Shaping a nanobody interface against a bacterial DUF433 domain-containing protein

How does a binder cover a surface where hydrophobic side chains lie next to charged and polar ones? Burying nonpolar groups is generally favorable, but a polar group stripped of its water needs a new partner. This largely helical site on a bacterial DUF433 domain-containing protein poses both problems to a nanobody. All structures and binding outcomes here are computed predictions, with no affinity measurements behind them.

The target sequence is: MRRFCHGNPVIRGTRLPVSIVVGSLAGGMTFENVQREYGISGDDIRAALKFAGELVEQEQHHPLPA

The starting nanobody is: QVQLQESGGGLVQAGGSLRLSCTTSGFTSDNYTLSWFRQAPGEEREFVGAIFVIYRYTYYADSVKGRFTISRDNAKNTFYLQMNSLKTEDTAVYYCAALTNTYKPPRRTENHDYWGQGTQVTVSS

Co-folded model of the target and the binder:
């Protein structure tokens, strides 16, 4: 997944914001629903989730022992 | 009060182009999705396309991809649906609609909180 520096991280090869994918899943959409709605793959969804998780980790825990 | 009003419909020959407008008022922020739907006689409303306004992300139904484009004017009070390469099957009443919970899928009519009154587009062969 590409990292994005302009406040709107998007899925590689698309302009679909990562936050829309994460929010849609949190709101109850299934992977299949998200794939069909936005025309992305399951791998794209997993990449978006991985990126979001890494971002959360960076925000809360600067490089200190866990 | 949030209000939406479509305009720009009319009669056009197949292969032609037409631009619809959706004038918006009453929104307090850009945190919403603006969608276009259409309804042919005797059919249910069909998703055409949407824009997630904050993100400027647009996407479209397969039947109109490459022919229709959603945009917004610089004054931020009007959205456009540019329709090119029109076909007779594009004949319908076109509606703009707004969805304030941006995590719900815009493709579903029931997710939209506000609707315009519609504008007729007729494509003649």
């Amino acid at each position: 997944m590409r990292r994005f520096c302009h406040g709107n991280p998007v899925i590689r090869g698309t302009r679909l914001p990562v936050s829309i994918v994460v929010g849609s899943l949190a709101g109850g959409m299934t992977f299949e629903n998200v794939q069909r709605e936005y025309g992305i793959s399951g791998d794209d969804i997993r990449a978006a989730l991985k990126f979001a998780g890494e971002l959360v980790e960076q925000e809360q825990h600067h490089p200190l022992p866990a | 009060q949030v209000q939406l009003q479509e305009s720009g419909g009319g009669l056009v020959q197949a292969g032609g182009s037409l631009r619809l407008s959706c004038t918006t008022s009453g929104f307090t922020s850009d945190n919403y999705t603006l969608s276009w739907f259409r309804q042919a006689p005797g059919e249910e409303r069909e998703f055409v396309g949407a824009i997630f306004v904050i993100y400027r992300y647009t996407y479209y139904a397969d039947s109109v991809k490459g022919r229709f484009t959603i945009s917004r004017d610089n004054a931020k009070n009007t959205f456009y649906l540019q329709m090119n390469s029109l076909k007779t099957e594009d004949t319908a009443v076109y509606y703009c609609a707004a969805l304030t919970n941006t995590y719900k899928p815009p493709r579903r009519t029931e997710n939209h909180d506000y609707w315009g009154q519609g504008t007729q587009v007729t494509v003649s062969s």

Numbering runs sequentially along each chain, without an antibody scheme. Each candidate makes one or more swaps in the template, meaning the best design so far. At the start, the binder meets the target through Phe52, Tyr55, Tyr57 and Tyr59 in its CDR2 region and Tyr103, Pro105 and Arg107 in CDR3.

The predicted outcome for Tyr103Ser, compared with the template, is a loss. The CDR3 tyrosine lies against target Ile20 and Gly23, where the absence of a glycine side chain leaves room for a ring. Serine is probably too short to cover this stretch of helix, and the candidate has no reliable modelled pose.

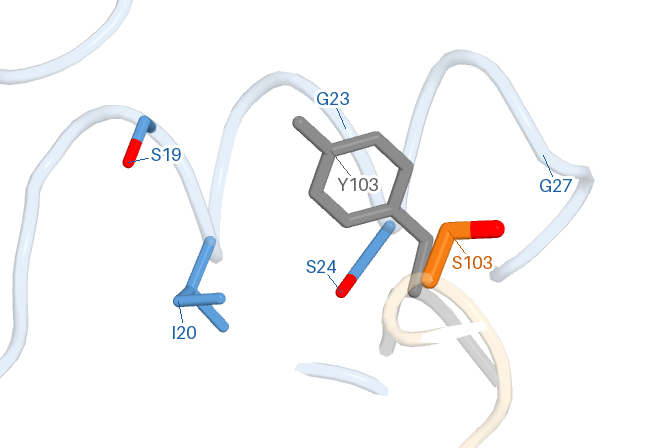
Tyr103Ser laid onto the template's pose near target Ile20 and Gly23, with the old side chain gray, the new one orange and target residues blue. Only one of the repeated predictions is pictured each time, with dashes for its possible hydrogen bonds; the text goes by what most predictions agree on, which may be fewer bonds.

Carrying Tyr57His/Tyr59Asp, the nanobody is expected to be a weaker binder than the template. In CDR2, Tyr57 covers target Arg15, Leu16 and Pro17, while Tyr59 rests on target Glu37 and Tyr38 and hydrogen bonds to the glutamate. Aspartate could repel that glutamate, but the new arrangement is uncertain and the pair does not separate the two effects.

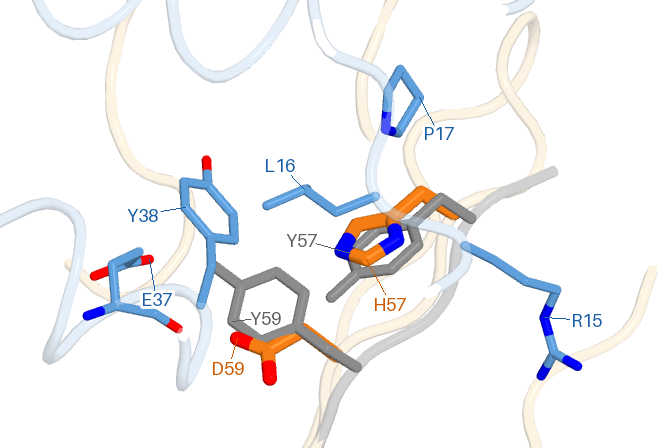
Tyr57His/Tyr59Asp laid onto the template's pose, with target Arg15, Leu16, Pro17, Glu37 and Tyr38.

Following Phe52Ile, the binder is predicted to hold the target less tightly. The CDR2 phenylalanine touches both target Ile20 and Tyr38. Isoleucine stays hydrophobic but has less reach, which may matter in this template, although there is no dependable pose to confirm it.

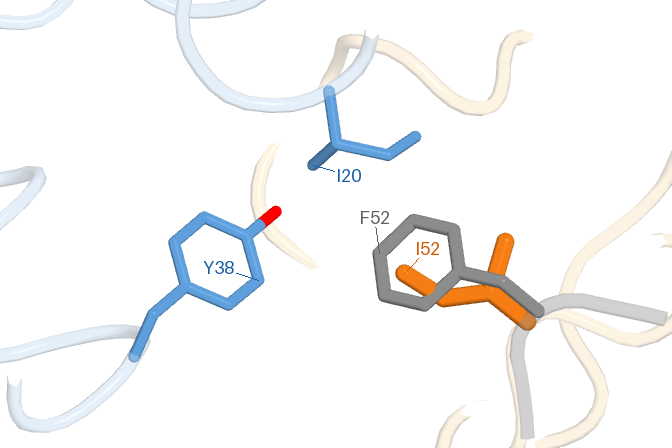
Phe52Ile beside target Ile20 and Tyr38.

Tyr57His alone is worth a look, because it impairs predicted binding. Histidine offers target Arg15, Leu16 and Pro17 a smaller, more polar ring, plausibly a poorer cover for their hydrocarbon surfaces. Its contacts are unresolved, but this swap evidently needs no aspartate at binder position 59 to do harm.

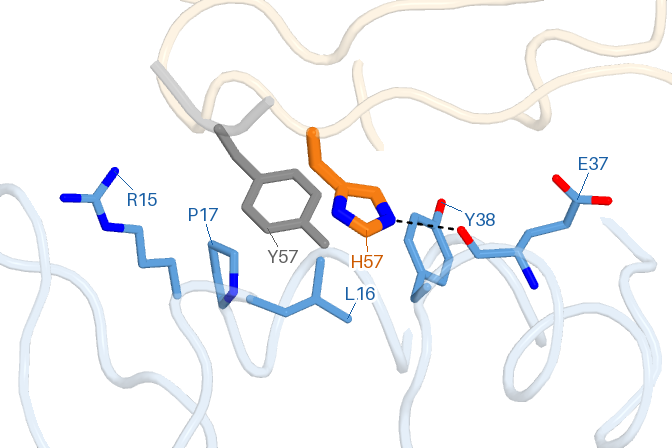
Tyr57His beside target Arg15, Leu16 and Pro17.

The computed effect of Pro105Ser/Pro106Ala on binding, judged against the template, is a reduction. In CDR3, Pro105 sits against target Met29 and Glu37, whereas Pro106 only grazes target Glu37 and Tyr38. The candidate cannot be placed with confidence. Removing two prolines might loosen the loop as well as cost nonpolar contact.

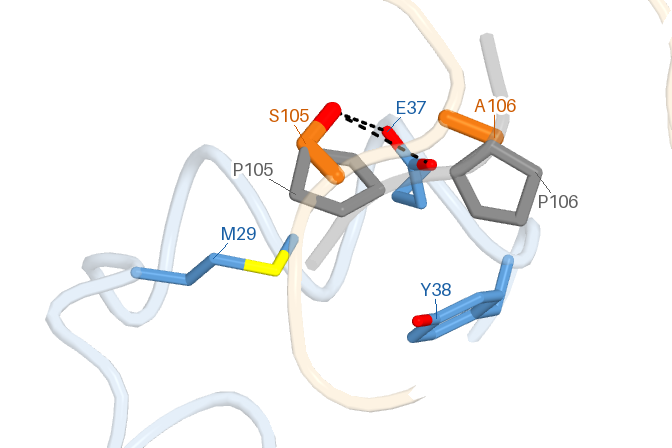
Pro105Ser/Pro106Ala with target Met29, Glu37 and Tyr38.

For Arg107His, the predicted binding outcome is a loss. The CDR3 arginine lies along target Glu37, forms a salt bridge with it and adds a hydrogen bond from its own backbone. Histidine is shorter and mostly neutral, so reach or charge may be lacking, though no trustworthy pose emerges.

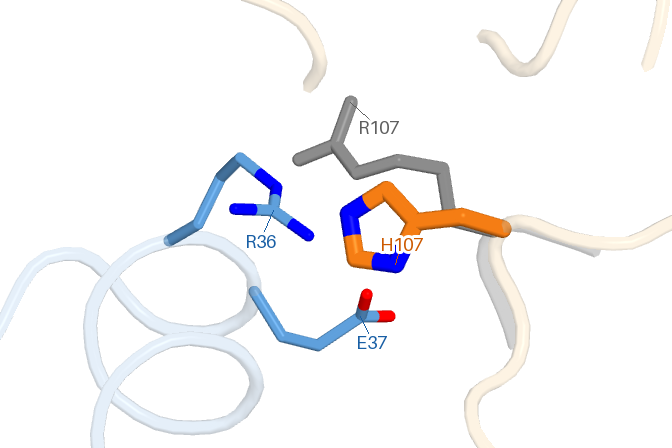
Arg107His superposed on the template's pose near target Arg36 and Glu37.

With Arg107Tyr, the nanobody is modelled as a weaker binder than the template. Tyrosine supplies bulk and a hydroxyl but cannot replace the salt bridge to target Glu37, and its placement is uncertain. Together with histidine, it suggests that a ring substitutes poorly for a flexible, positive chain here.

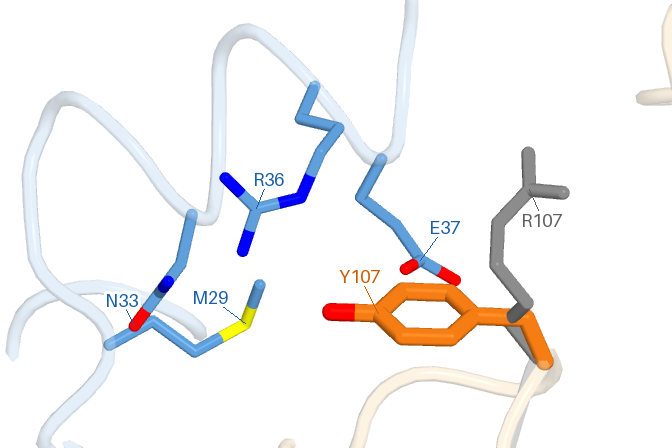
Arg107Tyr superposed on the template's pose near target Met29, Asn33, Arg36 and Glu37.

After Tyr103Lys, the binder is expected to grip less tightly. Lysine has the length that serine lacks, yet it too yields no convincing pose. A reasonable inference is that target Ile20 and Gly23 suit the broad, flat face of tyrosine, which neither replacement offers.

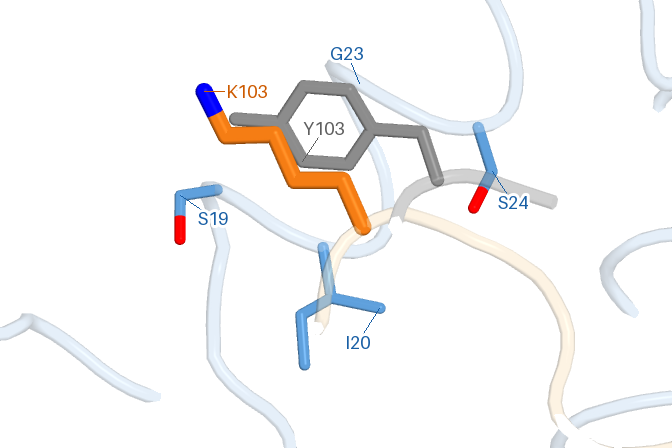
Tyr103Lys beside target Ser19, Ile20, Gly23 and Ser24.

Tyr59Phe/Pro105Tyr deserves attention because it weakens computed binding. The first swap removes the hydroxyl available to bond with target Glu37, and the second puts a large ring where compact proline meets target Met29 and Glu37. Either could be responsible, and the new contacts remain unknown.

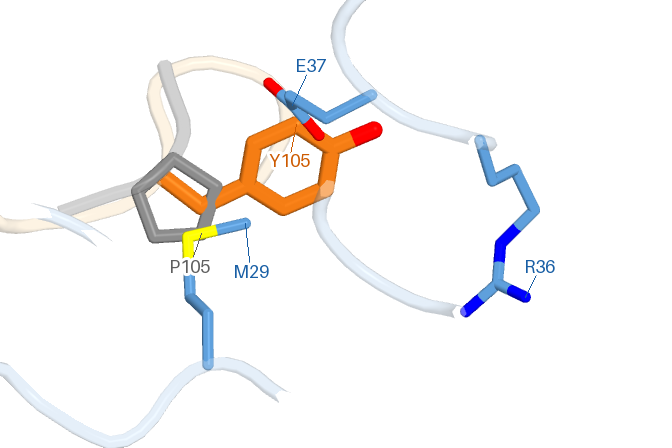
The Pro105Tyr swap laid onto the template's pose, with target Met29, Arg36 and Glu37.

The predicted effect of Phe52Val on binding is a reduction. Valine is smaller even than isoleucine and may leave a gap where phenylalanine meets target Ile20 and Tyr38, though the complex is too uncertain to show one. The starting design is still the template.

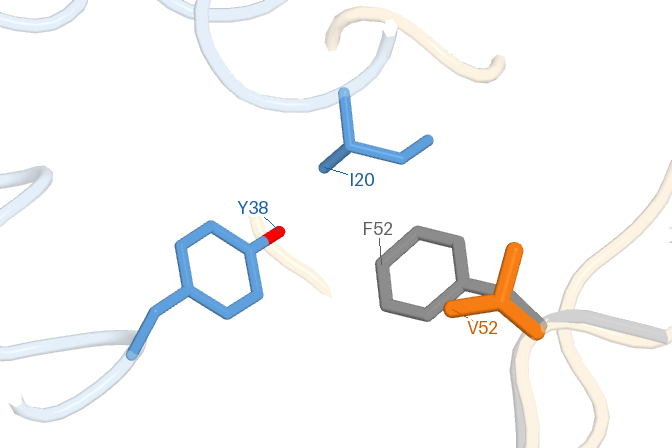
Phe52Val laid onto the template's pose beside target Ile20 and Tyr38.

The predicted outcome for Pro106Ala alone is a gain. Where proline merely brushes target Glu37 and Tyr38, alanine makes a backbone hydrogen bond to Glu37. Proline has no amide hydrogen to donate, so the benefit probably comes from freeing the main chain. This also points to Pro105Ser as the liability in the earlier pair. Ala106 enters the template.

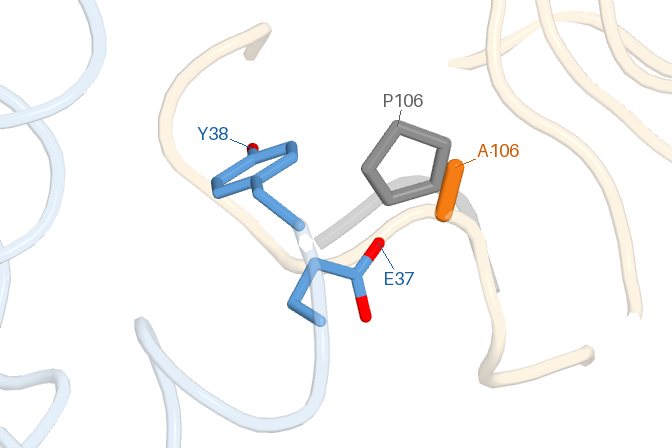
Pro106Ala beside target Glu37 and Tyr38.

Carrying Tyr57Leu, the nanobody is predicted to be a far weaker binder than this new template. The ring over target Arg15, Leu16 and Pro17 is gone, and no reliable pose remains. Since both polar histidine and nonpolar leucine fall short, the size and shape of tyrosine seem to matter more than hydrophobicity alone.

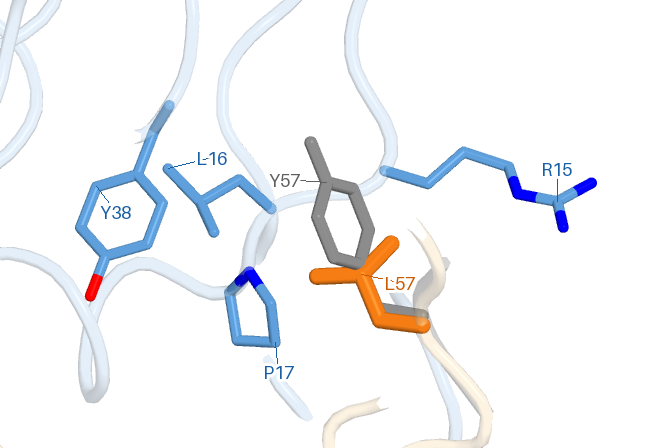
Tyr57Leu with target Arg15, Leu16, Pro17 and Tyr38.

Following Tyr55Leu, the binder is expected to bind far less tightly. This CDR2 tyrosine does two jobs, nestling against target Asn8, Pro17 and Ile20 while hydrogen bonding to target Ser19. Leucine's contacts cannot be assigned, but it has neither ring nor hydroxyl, and this mixed patch may need both.

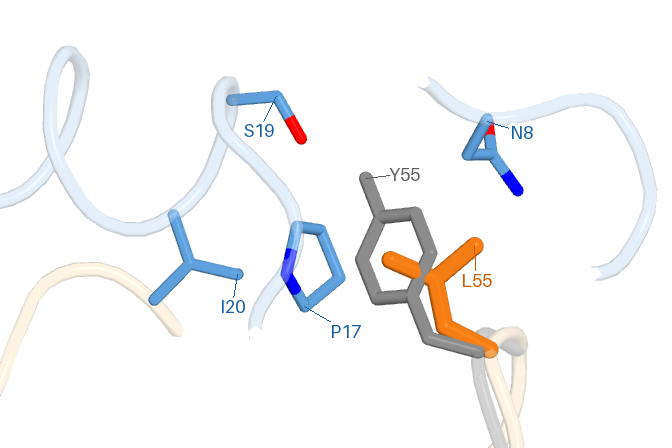
Tyr55Leu superposed on the template's pose among target Asn8, Pro17, Ser19 and Ile20.

Tyr59Phe alone is worth examining, because it impairs modelled binding. Phenylalanine retains the ring that lies on target Glu37 and Tyr38 and lacks only the hydroxyl. Although the resulting pose is doubtful, so small a change suggests that the hydrogen bond to Glu37 matters.

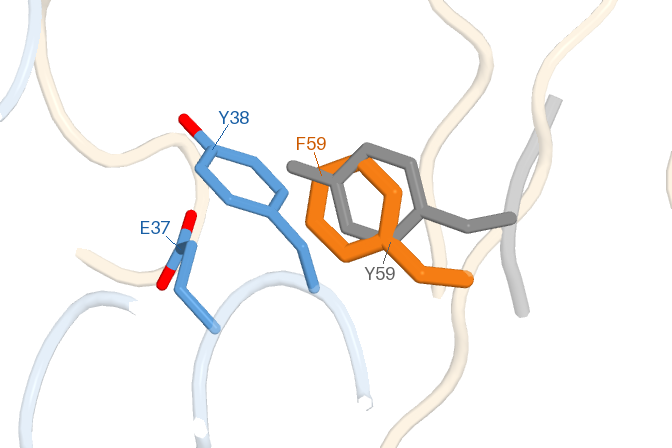
Tyr59Phe beside target Glu37 and Tyr38.

Judged against the template, the computed effect of Tyr59Ile is a reduction in binding. Isoleucine still touches target Tyr38 but gives up both the packing and the hydrogen bond with target Glu37. Binder Pro105 also loses contact with that glutamate, so a swap in CDR2 can disturb a contact made by CDR3.

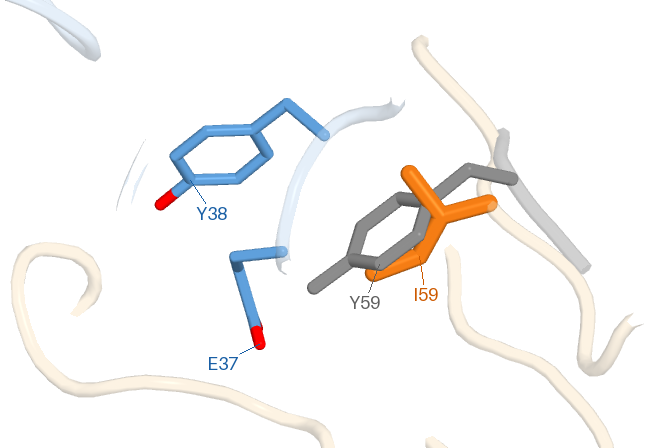
Tyr59Ile beside target Glu37 and Tyr38.

The predicted outcome for Phe52Ile, now made in the template containing Ala106, is a gain. Isoleucine keeps the contact with target Ile20 and drops the one with target Tyr38, which does not explain the improvement. The same swap is unfavorable alongside binder Pro106, so its value depends on context, perhaps because the added backbone bond steadies the complex. Ile52 is carried forward.

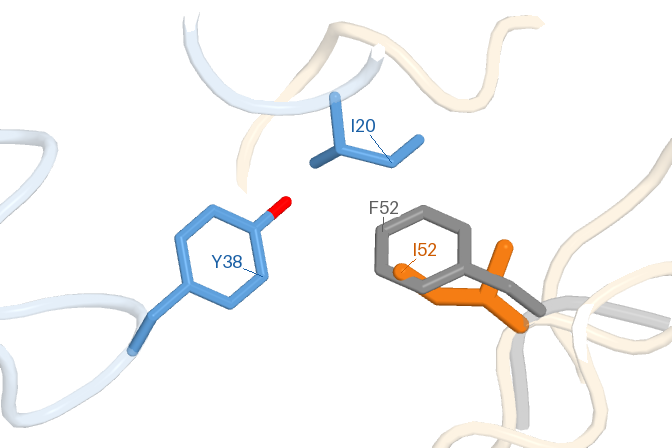
Phe52Ile with target Ile20 and Tyr38.

Carrying Thr102Ile/Arg107Lys, the nanobody is expected to be a stronger binder than the template. In CDR3, Thr102 scarcely reaches target Ile20 and Tyr38, whereas isoleucine settles against Ile20, a natural hydrophobic match. Lysine preserves most of what arginine does in this template: hydrogen bonds to the backbone of target Arg36 and Glu37, a bond from its own backbone to Glu37, and packing along that residue.

The salt bridge disappears, however, as does the packing of binder Arg56 against target His6. The new nonpolar contact may outweigh those losses, but neither swap is tested alone, so the credit belongs to the pair. Both join the template.

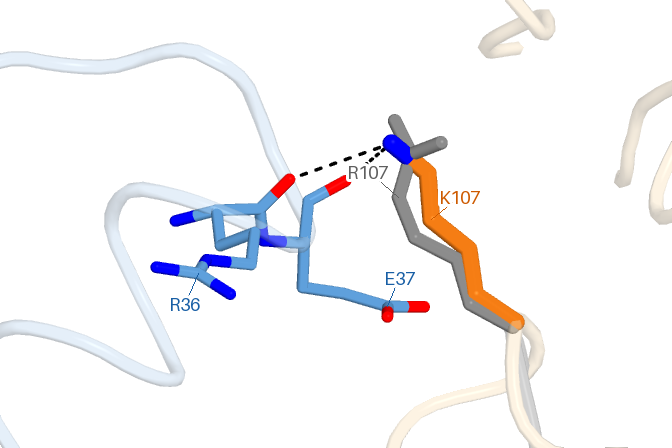
The Arg107Lys swap beside target Arg36 and Glu37.

Following Tyr57Trp/Ile102Leu, the binder is predicted to hold on less tightly. Binder Tyr57 by now contacts target Arg15, Leu16, Pro17 and Tyr38. Tryptophan gains a hydrogen bond to the backbone of target Thr14 and keeps the other partners except Pro17. Leucine, like isoleucine, touches target Ile20, but the neighboring binder Tyr103 loses its backbone hydrogen bond to target Ser24. Either swap could be shifting the fit, and neither is kept.

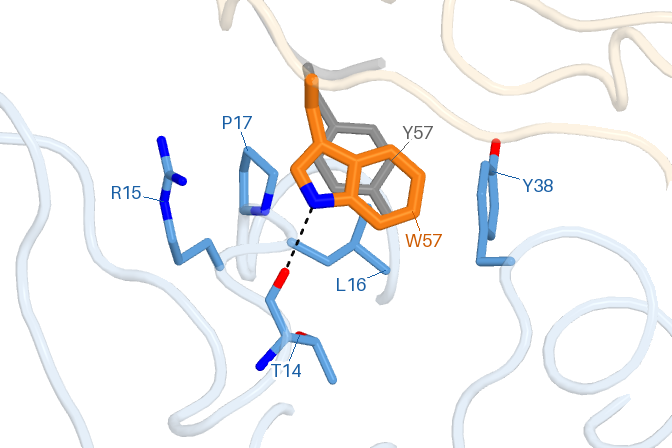
The Tyr57Trp swap with target Thr14, Arg15, Leu16, Pro17 and Tyr38.

The best design overall is therefore Phe52Ile/Thr102Ile/Pro106Ala/Arg107Lys. It has a confidently modelled interface and is predicted to bind far better than the start.

Its sequence is: QVQLQESGGGLVQAGGSLRLSCTTSGFTSDNYTLSWFRQAPGEEREFVGAIIVIYRYTYYADSVKGRFTISRDNAKNTFYLQMNSLKTEDTAVYYCAALTNIYKPAKRTENHDYWGQGTQVTVSS

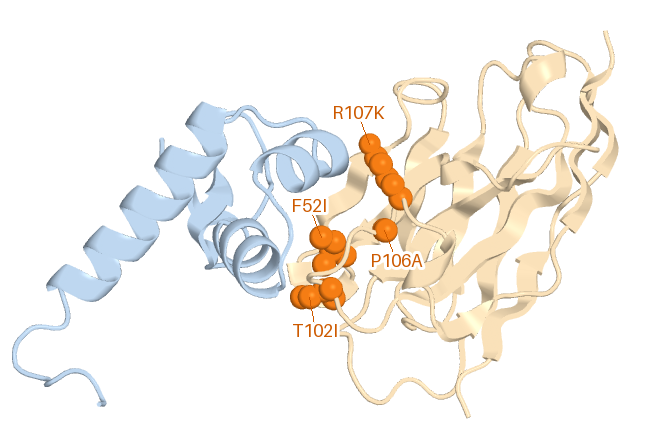
The whole final complex, with the target pale blue, the binder pale orange and side chains that differ from the start as orange spheres.

For this target, the predictions favor tyrosines at binder positions 55, 57 and 103, spread over the surface around target Pro17, Ile20 and Gly23. They also favor branched hydrophobic side chains against target Ile20, with two conditions: binder Ile52 helps only once Ala106 is present, and Ile102 is supported only together with Lys107. Around target Glu37, they favor the binder's Tyr59 with its hydroxyl, a compact Pro105, a free backbone amide at 106 and a long, flexible, positive side chain at 107, which need not form a salt bridge.

The predictions argue most strongly against leucine at binder positions 55 and 57. They also disfavor histidine at 57, serine or lysine at 103, rings at 107 and removal of the hydroxyl at 59. The preferred binder covers the target's nonpolar patches broadly while giving its glutamate hydrogen bonds from both side chain and backbone.